# Side-chain requirements for an antibody Fv against a bacterial GIY-YIG domain-containing protein

This site on a bacterial GIY-YIG domain-containing protein asks a binder to satisfy several kinds of chemistry at once. One helix places glutamates beside an arginine, so a charge that complements one residue can repel its neighbour. Nearby lie a patch of aromatic and aliphatic side chains, a strand, and a loop that mixes polar, basic and aromatic residues.

Target sequence: MTWFIYLAKGKDKSLYTGITTNIKRREKEHNFDNKLGSKSLRAKRPVKIVYSELYNNQSEAREREIEIKSWKRKYKLKLIEGNNGFTRKFSSENVPGP

Starting Fv: VH: EVQLVESGGGLVQPGGSLRLSCAASGFTLSNSWAHWVRQSPGKGLEWVARIDFVGPSTRYADSVKGRFTISADTSKNTAYLQMNSLRAEDTAIYYCSRQNRQSPLGLDYWGQGTLVTVSS VL: DIQMTQSPILLSASVGDRVTITCRASQDISNGLAWYQQRTNGSPRLLIYSANNLESGVPSRFSGSRSGTDFTLTISSLQPEDEADYYCQQGNLRHATFGAGTKVEIK

This is the structural model for those sequences.
């Protein structure tokens, strides 16, 4: 099963690290579901997922989540700011040259 | 264009050391993961190590853990593999390759490889 | 911990033949499998990622598929330039594992 690690940004620009099998569903849960969404993000709505990494299984995603959670904020921001390489390769809007 | 160029291979005696380099151009190394993958003559591909500069985060194959160290210098856009306590079974072509951090596309760019021969 | 069993080891076929190469994962890896081509004296080249997505610049005669833990690379009409070794690979980050390889020869 495919798993994602993600960084979510709250209204106050705080960062939340989590894992999920579905980025879009999880973002909706954080914004609209007081049972399934994170309690810590409830007061920080609207919440936007701004970074993700894809993994083959939950164990890999969990291990990466634990690692990223331990990082200072500046490193989490570096992930968000430096994340365009794959998207550019897949997206025609960023293809280098004709 | 994305390019990876390995260097530093050569002949070394068992127990010796070598340092391999992987110079990256056409992309910023710290925005990707760098991998070392080796291929023995007549054998297949074997993953060796990976580095993510953010953090930084490293991982190693069990066969090289404790003997090899992957590192990088972002100011030179270069990754390295320090190989110590070399054994005959480490003889291989060593490839440097790139992986996009956010999606498991596999290793989308590979260098030409550098030969390491460990022989008495 | 995840083993990739690749078959056949050697495949001999004629130009124009449809050929298939199989990798079996020892446990569920979802779509997390890539296929590589390596021509004689060349470096590996990514063909297929995420089981069935064609990498940019790879000819459309190459395709990938998944059934459970069984993954297949298909060349719909073998060309002379397809003579190469082919490898599957699972794992993205921690424990990448390659299949043993399949040599494809032209008769």
């Amino acid at each position: 099963m495919t798993w994602f690690i993600y960084l979510a940004k709250g209204k106050d620009k705080s960062l939340y690290t989590g894992i999920t099998t579905n980025i879009k569903r999880r973002e909706k849960e954080h914004n609209f579901d007081n049972k399934l969404g994170s309690k810590s993000l409830r007061a920080k709505r609207p919440v936007k997922i701004v970074y993700s990494e894809l993994y083959n299984n939950q164990s890999e995603a969990r291990e990466r989540e634990i690692e990223i959670k331990s990082w200072k904020r500046k490193y989490k921001l570096k992930l968000i700011e430096g994340n365009n390489g794959f998207t550019r390769k897949f997206s025609s809007e960023n293809v280098p040259g004709p | 264009e994305v390019q990876l160029v390995e260097s530093g291979g050569g002949l070394v005696q068992p127990g010796g050391s070598l340092r391999l380099s992987c110079a990256a151009s056409g992309f910023t190394l710290s925005n990707s993961w760098a991998h070392w993958v080796r291929q023995s003559p007549g054998k297949g591909l074997e993953w060796v190590a990976r580095i993510d500069f953010v953090g930084p985060s490293t991982r190693y194959a069990d066969s090289v853990k404790g003997r090899f160290t992957i590192s990088a210098d972002t100011s030179k856009n270069t990754a390295y593999l320090q190989m110590n306590s070399l054994r005959a079974e480490d003889t291989a072509i060593y490839y440097c390759s790139r992986q996009n951090r956010q999606s498991p596309l596999g290793l989308d760019y590979w260098g030409q490889g550098t030969l390491v021969t460990v022989s008495s | 911990d995840i083993q990739m069993t690749q078959s056949p080891i050697l495949l001999s076929a004629s130009v124009g033949d449809r050929v298939t190469i199989t990798c079996r994962a020892s446990q569920d890896i979802s779509n997390g499998l890539a296929w590589y081509q390596q021509r004689t004296n060349g470096s590996p080249r990514l063909l297929i990622y995420s089981a069935n997505n064609l990498e940019s610049g790879v000819p459309s005669r190459f395709s990938g598929s998944r059934s459970g833990t069984d993954f297949t690379l298909t060349i719909s009409s073998l060309q002379p330039e397809d003579e190469a070794d082919y490898y599957c690979q699972q794992g993205n980050l921690r424990h990448a594992t390659f299949g043993a390889g399949t040599k494809v020869e032209i008769k």

All structures and effects described here come from computation, and none has been measured experimentally. Binder residues carry the prefix H: or L: for the heavy or light chain, and target residues carry none. Numbering is sequential along each chain and follows no antibody scheme. Each mutant is compared with the parent, the best design up to that point.

## The binder loops across the site

For H:R101L/L:R94N, the predicted binding outlook is strongly negative. In the parent, H:Arg101 rests against Leu79, close to the like charge of Arg64, while L:Arg94 forms a salt bridge with Glu63. The mutant removes a possible repulsion along with a favourable ion pair, but it yields no reliable pose, and neither substitution can be singled out.

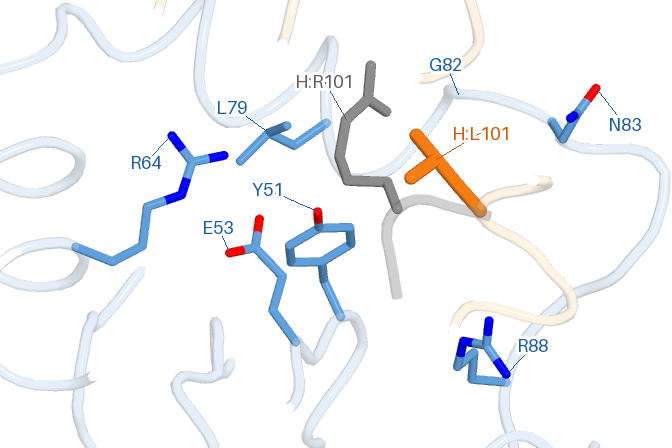
H:R101L is shown with the old side chain in gray, the new one in orange, and target residues including Glu53, Arg64 and Leu79 in blue. The close-ups each come from a single predicted structure, whose polar contacts are dashed; the text counts only contacts that most of the models share.

It would seem that H:S57G/H:L105I leaves predicted affinity lower. Glycine lacks the hydroxyl of H:Ser57, and the hydrogen bond to Glu67 disappears. H:Leu105 lies against Phe90, whereas the isoleucine only grazes Asn56. H:Val54 also loses Trp71 and Tyr75, and H:Gln102 its bond to the Ser52 backbone. New packing by H:Pro56 and L:Asn92 apparently does not compensate.

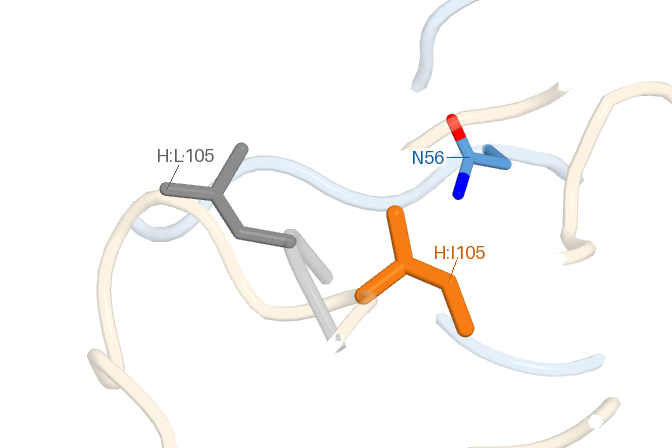
H:L105I is shown near Asn56, with the parent laid onto the new pose.

With H:V54Y/L:L93S, predicted binding goes down sharply. H:Val54 of CDR-H2 sits on the patch formed by Trp71, Tyr75 and Leu79, and L:Leu93 of CDR-L3 contacts Tyr55. Tyrosine may be too bulky for the first site, and serine offers little nonpolar surface at the second, but the modelled complex is too uncertain to confirm either idea.

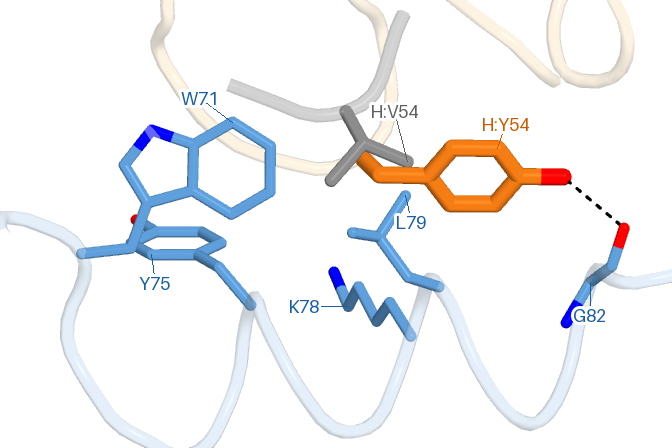
H:V54Y is shown with Trp71, Tyr75, Lys78 and Leu79.

In the H:N100S/H:P104W mutant, the modelled hold on the target is weaker. Both positions belong to CDR-H3, where the parent's H:Asn100 meets Phe86 and H:Pro104 lightly brushes Leu54. Replacing proline with tryptophan frees the backbone and adds a large ring, which could reshape the loop. The new contacts cannot be assigned with confidence.

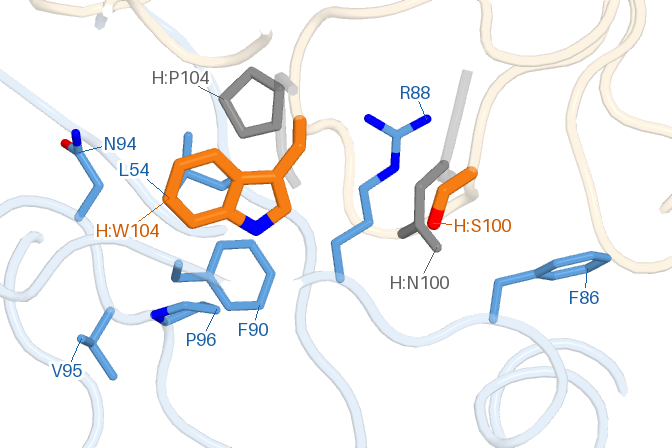
H:N100S/H:P104W is shown with Leu54, Phe86, Arg88 and Phe90.

## CDR-H2 and the patch around Trp71

Engineered into the parent, H:V54I tightens predicted binding. Isoleucine keeps the valine's contacts with Trp71, Tyr75 and Leu79 and also reaches Lys78, while L:Leu93 picks up Glu63. The additional carbon probably fills this largely nonpolar patch more fully while preserving the β-branched shape. This mutant becomes the parent.

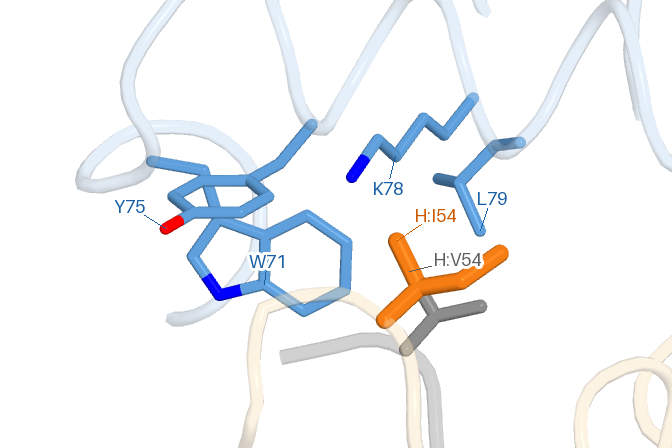
H:V54I is shown against Trp71, Tyr75, Lys78 and Leu79.

The computed outlook for H:G55N/L:L93T is strongly negative. H:Gly55 lies at the margin of Trp71 and Tyr75, and in the current parent L:Leu93 rests along Glu60, Glu63 and Arg64. Asparagine might strain a turn suited to glycine, and threonine has less reach than leucine. With no dependable pose, both explanations remain conjecture.

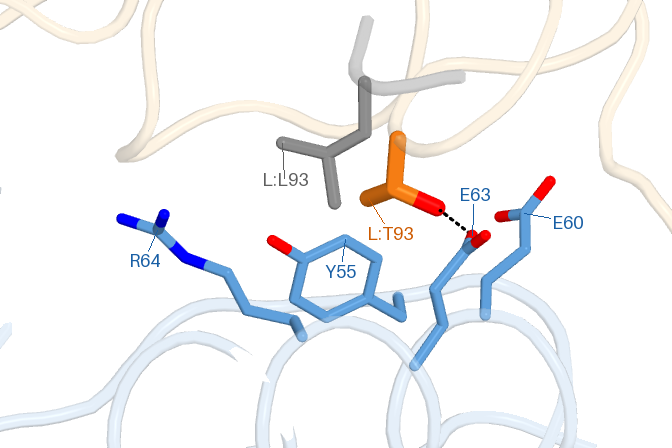
L:L93T is shown with Tyr55, Glu60, Glu63 and Arg64.

H:I54E/H:S57D appears to leave predicted affinity far lower. The Fv adopts a different pose, in which H:Glu54 makes a backbone hydrogen bond to Tyr75 in place of the isoleucine's packing. H:Asp57 touches Trp71 and pairs with Arg64, but it also brings a negative charge close to Glu67, the serine's former hydrogen-bond partner. Lost nonpolar contact and charge repulsion plausibly both contribute.

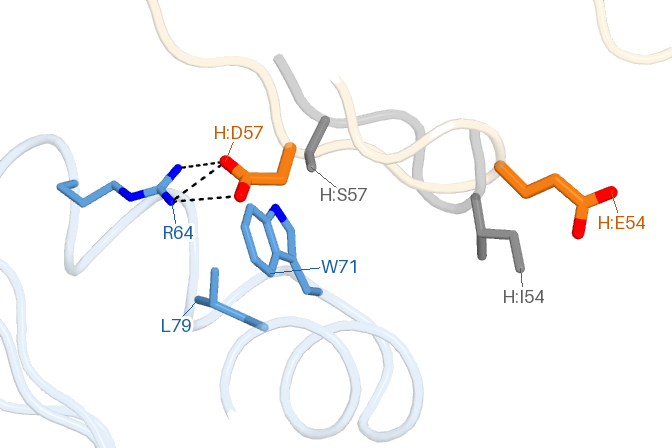
H:I54E/H:S57D is shown with Arg64, Trp71 and Leu79, with the parent laid onto the new pose.

With H:I54V/H:N100E, predicted binding stays about where it was. Valine here touches the same residues as isoleucine, including Lys78, so that contact does not require the longer side chain. H:Glu100 gives up Phe86 and only skims Lys89. L:Tyr49 exchanges a hydrogen bond to the Lys89 backbone for packing against that residue. The two substitutions may offset each other, and the parent keeps H:Ile54.

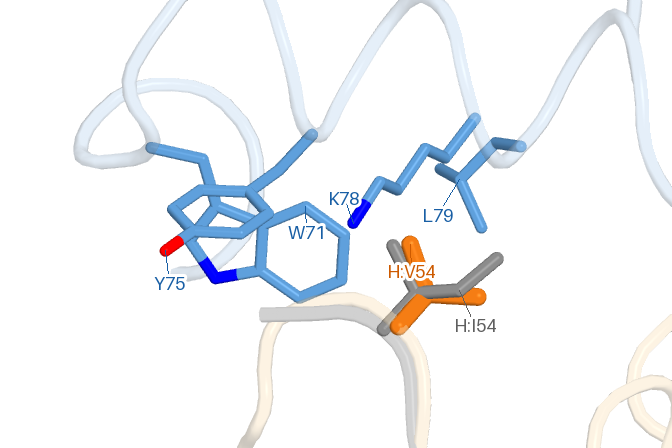
H:I54V is shown with Trp71, Tyr75, Lys78 and Leu79.

## The target segment from Gly82 to Phe90

In the H:N31Y mutant, the hold on the target is predicted to be weaker. H:Asn31 of CDR-H1 has only marginal contact with Gly82 and Asn84, and the tyrosine settles against Gly82. However, CDR-H3 loses the H:Gln102 bond to the Asn84 backbone, the H:Leu105 contact with Phe90 and the H:Asp108 salt bridge with Arg88. The ring may gain its local contact by displacing the adjoining target loop.

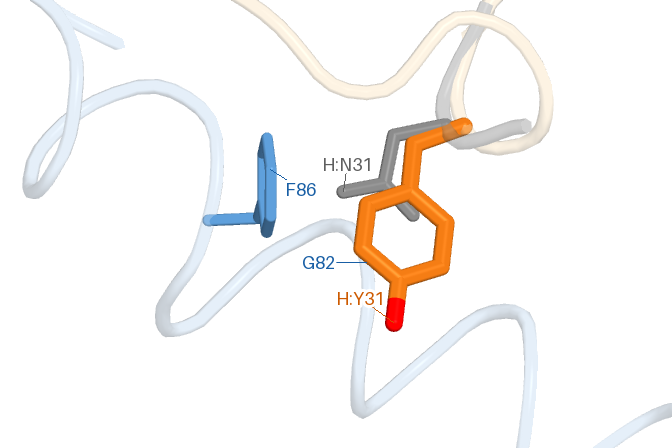
H:N31Y is shown with Gly82 and Phe86, with the parent superposed on the new pose.

Introduced into the parent, H:Q102R/H:S103R loosens modelled binding. H:Gln102 packs against Tyr51 and Asn83 and hydrogen-bonds to Asn83 and the backbones of Ser52, Leu54 and Asn84. Arginine retains only the main-chain bond to Leu54 and adds contact with Phe86. H:Arg103, like the serine before it, hardly engages the target. The pose shifts and contacts with Arg88 and Phe90 are lost, suggesting that the paired arginines fit poorly here.

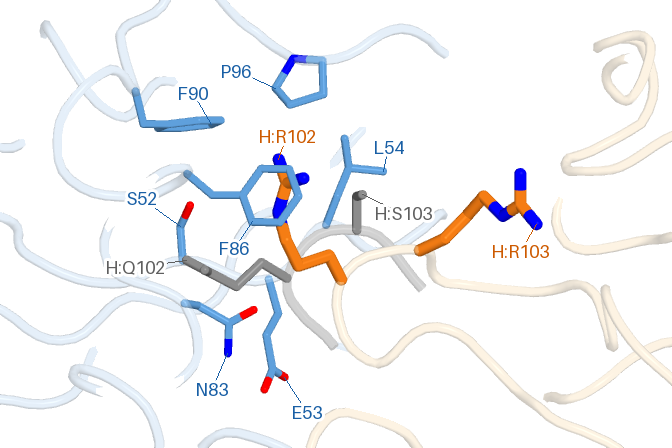
H:Q102R/H:S103R is shown with Ser52, Glu53, Leu54, Asn83 and Phe86.

For H:N100L, the predicted outlook is roughly neutral. The asparagine's contact with Phe86 is lost, and leucine finds no consistent partner. That contact therefore seems to contribute little. The substitution is not carried forward.

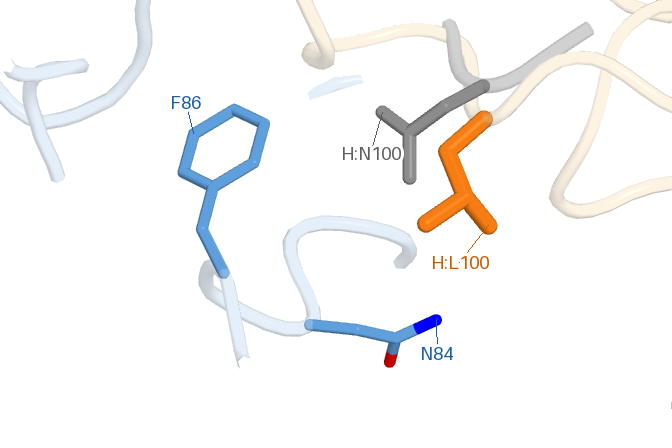
H:N100L is shown near Asn84 and Phe86.

It would seem that H:W33F/H:N100E leaves predicted affinity higher. In CDR-H1, the smaller ring of H:Phe33 stays against Arg64 but releases Tyr55. H:Glu100 trades Phe86 for a hydrogen bond to Thr87 and a salt bridge with Lys89, and H:Ser103 also bonds to Thr87. The contacts of H:Gln102 with Asn84, H:Leu105 with Phe90 and H:Asp108 with Arg88 are lost. A carboxylate plausibly suits this basic loop, but the same glutamate gives no net gain alongside H:I54V, so the credit belongs to the pair. Both substitutions enter the parent.

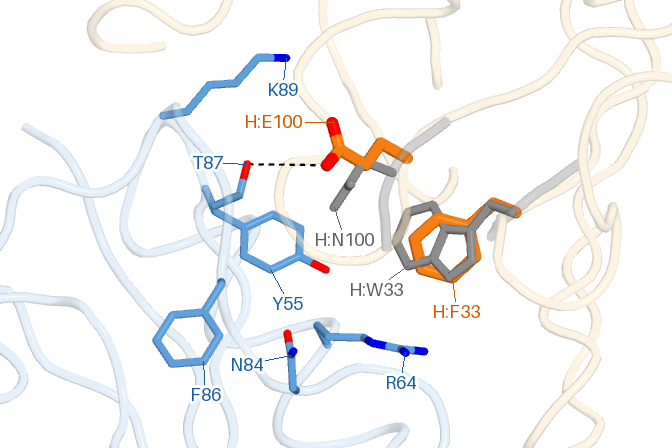
H:W33F/H:N100E is shown with Tyr55, Arg64, Phe86, Thr87 and Lys89.

With L:Y49S, computed binding goes down. The framework residue L:Tyr49 lies against Lys89, whereas serine makes no lasting contact with the target. H:Glu100 loses its salbridge partner Lys89, and H:Ser103 separates from both Thr87 and Lys89. The aromatic ring may help to position the lysine where CDR-H3 can reach it.

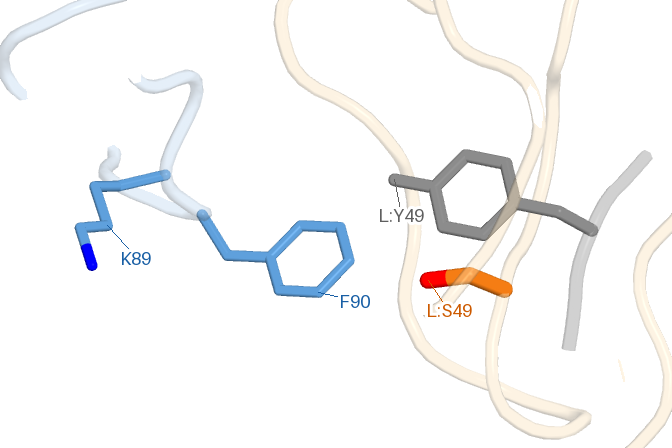
L:Y49S is shown beside Lys89 and Phe90.

## The charged helix and the neighbouring strand

In the H:P56H/L:R94L mutant, the expected hold on the target is weaker. Histidine loses the proline's glancing contact with Tyr75, while leucine still meets Glu63 but offers it no positive charge. H:Ser57 switches its hydrogen bond from Glu67 to Trp71, H:Ile54 leaves Trp71, and the H:Glu100 salt bridge breaks. Either a more flexible CDR-H2 or a poorer charge match at Glu63 could be responsible.

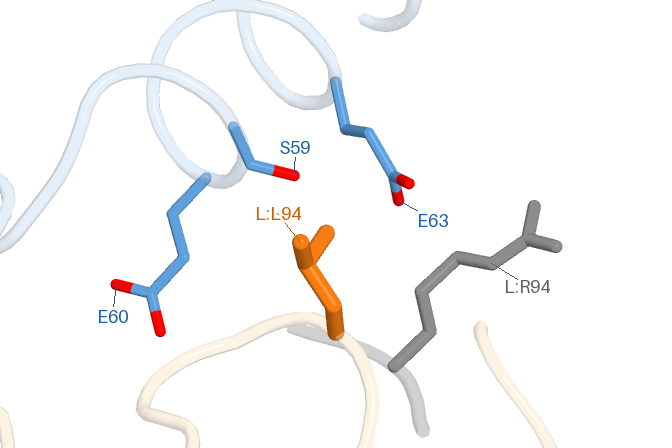
L:R94L is shown with Ser59, Glu60 and Glu63.

Built into the parent, H:Q102G loosens predicted binding. Glycine preserves the main-chain hydrogen bond with Leu54. It loses the glutamine's packing against Tyr51, Asn83 and Gly85, as well as its bonds to the Ser52 and Gly85 backbones. Nearby polar links to Thr87 and Lys89 also lapse. This single substitution indicates that the side chain contributes beyond the backbone pairing.

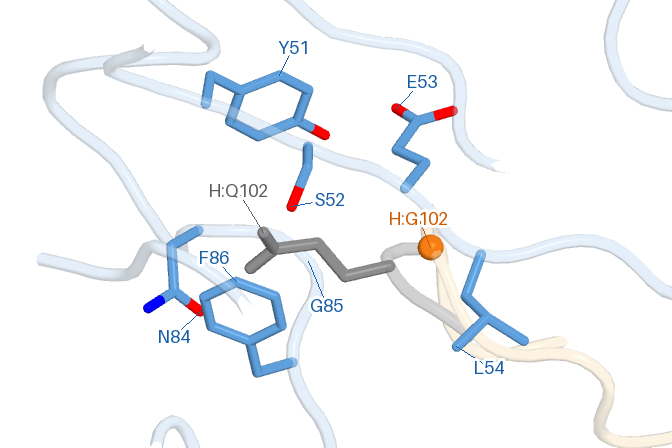
H:Q102G is shown with Tyr51, Ser52, Leu54 and Gly85.

The modelled outlook for H:R50I/L:N92L is strongly negative. H:Arg50 forms a salt bridge with Glu67 despite lying near Arg64, and isoleucine keeps no stable contact. L:Asn92 hydrogen-bonds to Glu60, whereas leucine merely brushes Tyr55, Asn56 and Glu60. H:Asp52 and H:Ser57 also lose packing, and H:Glu100 its salt bridge. Depriving these helix glutamates of polar partners probably costs more than is recovered by relieving repulsion with Arg64.

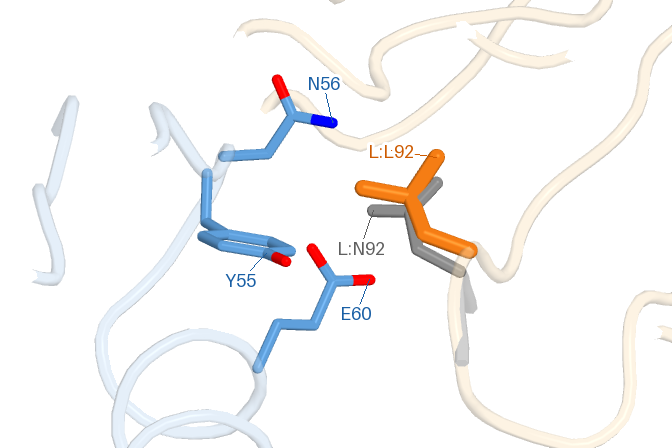
L:N92L is shown with Tyr55, Asn56 and Glu60.

## CDR-H2 and CDR-H3 around Leu79

H:I54L/H:R101K appears to leave predicted affinity far lower. Although both substitutions are conservative, H:Leu54 touches Gly82 instead of Trp71, Tyr75, Lys78 and Leu79. H:Lys101 gains contact with Glu53 and a main-chain bond with the target's Leu54, but it remains near Arg64. Links from CDR-H3 to Thr87 and Lys89 are lost. The patch may favour β-branching as well as hydrophobicity, though the lysine's share cannot be separated.

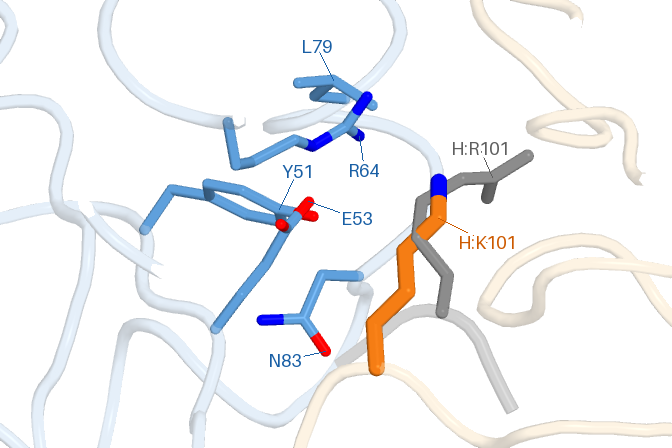
H:R101K is shown with Tyr51, Glu53, Arg64 and Leu79.

With H:F53V/H:Q99E, predicted binding goes up. Neither position has a persistent target contact before or after. H:Arg101 gains packing against Leu79 and H:Ser57 moves its hydrogen bond from Glu67 to Trp71, while H:Ile54 loses Tyr75 and H:Glu100 its salt bridge with Lys89. These contacts do not explain the gain, which may arise indirectly through loop conformation. Both substitutions are kept.

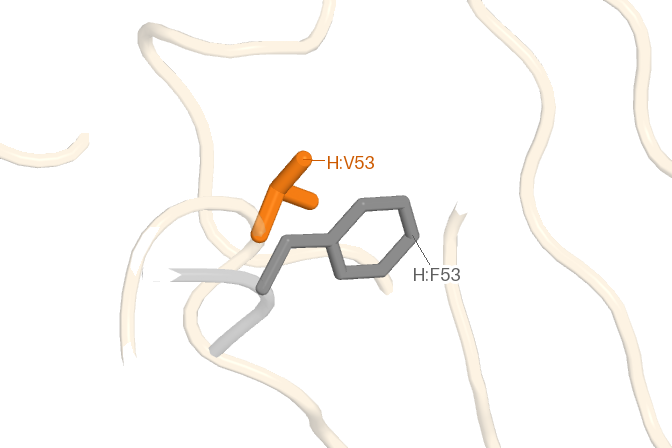
H:F53V is shown with no target residue close enough to be drawn.

## The interface as a whole

The best design is H:W33F/H:F53V/H:V54I/H:Q99E/H:N100E, with an unchanged light chain. It is predicted to bind far better than the starting Fv, and its interface is modelled with confidence.

Final Fv: VH: EVQLVESGGGLVQPGGSLRLSCAASGFTLSNSFAHWVRQSPGKGLEWVARIDVIGPSTRYADSVKGRFTISADTSKNTAYLQMNSLRAEDTAIYYCSREERQSPLGLDYWGQGTLVTVSS VL: DIQMTQSPILLSASVGDRVTITCRASQDISNGLAWYQQRTNGSPRLLIYSANNLESGVPSRFSGSRSGTDFTLTISSLQPEDEADYYCQQGNLRHATFGAGTKVEIK

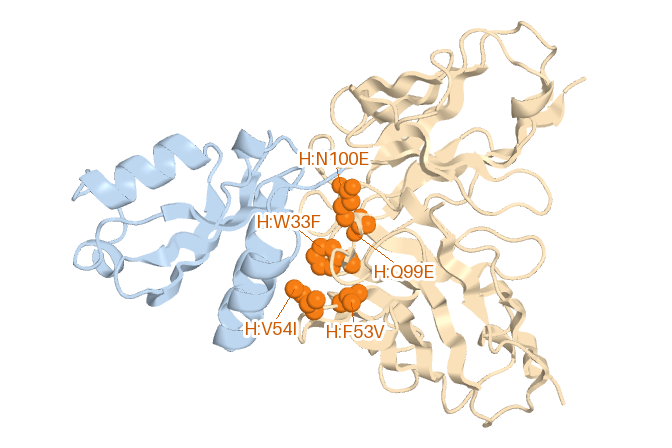
The whole final complex is shown with the target in pale blue, the binder in pale orange, and side chains that differ from the start as orange spheres.

On the nonpolar patch, the predictions favour a β-branched aliphatic side chain. H:Ile54 covers Lys78 and Leu79, with H:Pro56 beside it on Trp71 and Tyr75. At the strand they favour H:Gln102, which combines backbone pairing to Leu54 with a hydrogen bond to Ser52 and packing against Tyr51 and Asn83. H:Pro104, H:Leu105 and L:Leu93 supply nonpolar contact around Tyr55.

The charged helix is best matched residue by residue. H:Arg50 and H:Arg59 pair with Glu67, L:Arg94 with Glu63, and H:Asp52 with Arg64, against which H:Phe33 also rests. At the basic loop, the models favour the ring of L:Tyr49 on Lys89 and place the acids H:Asp108 and L:Glu55 at Arg88. Position H:100 is more tolerant, and its salt bridge to Lys89 is absent from the best design.

The clearest changes to avoid, each tested alone, are tyrosine at H:31, serine at L:49 and glycine at H:102. With less certainty, because the substitutions come in pairs, the predictions also disfavour tyrosine, glutamate or leucine at H:54, an acid facing Glu67, and removal of the binder's polar partners for Glu60, Glu63 and Glu67.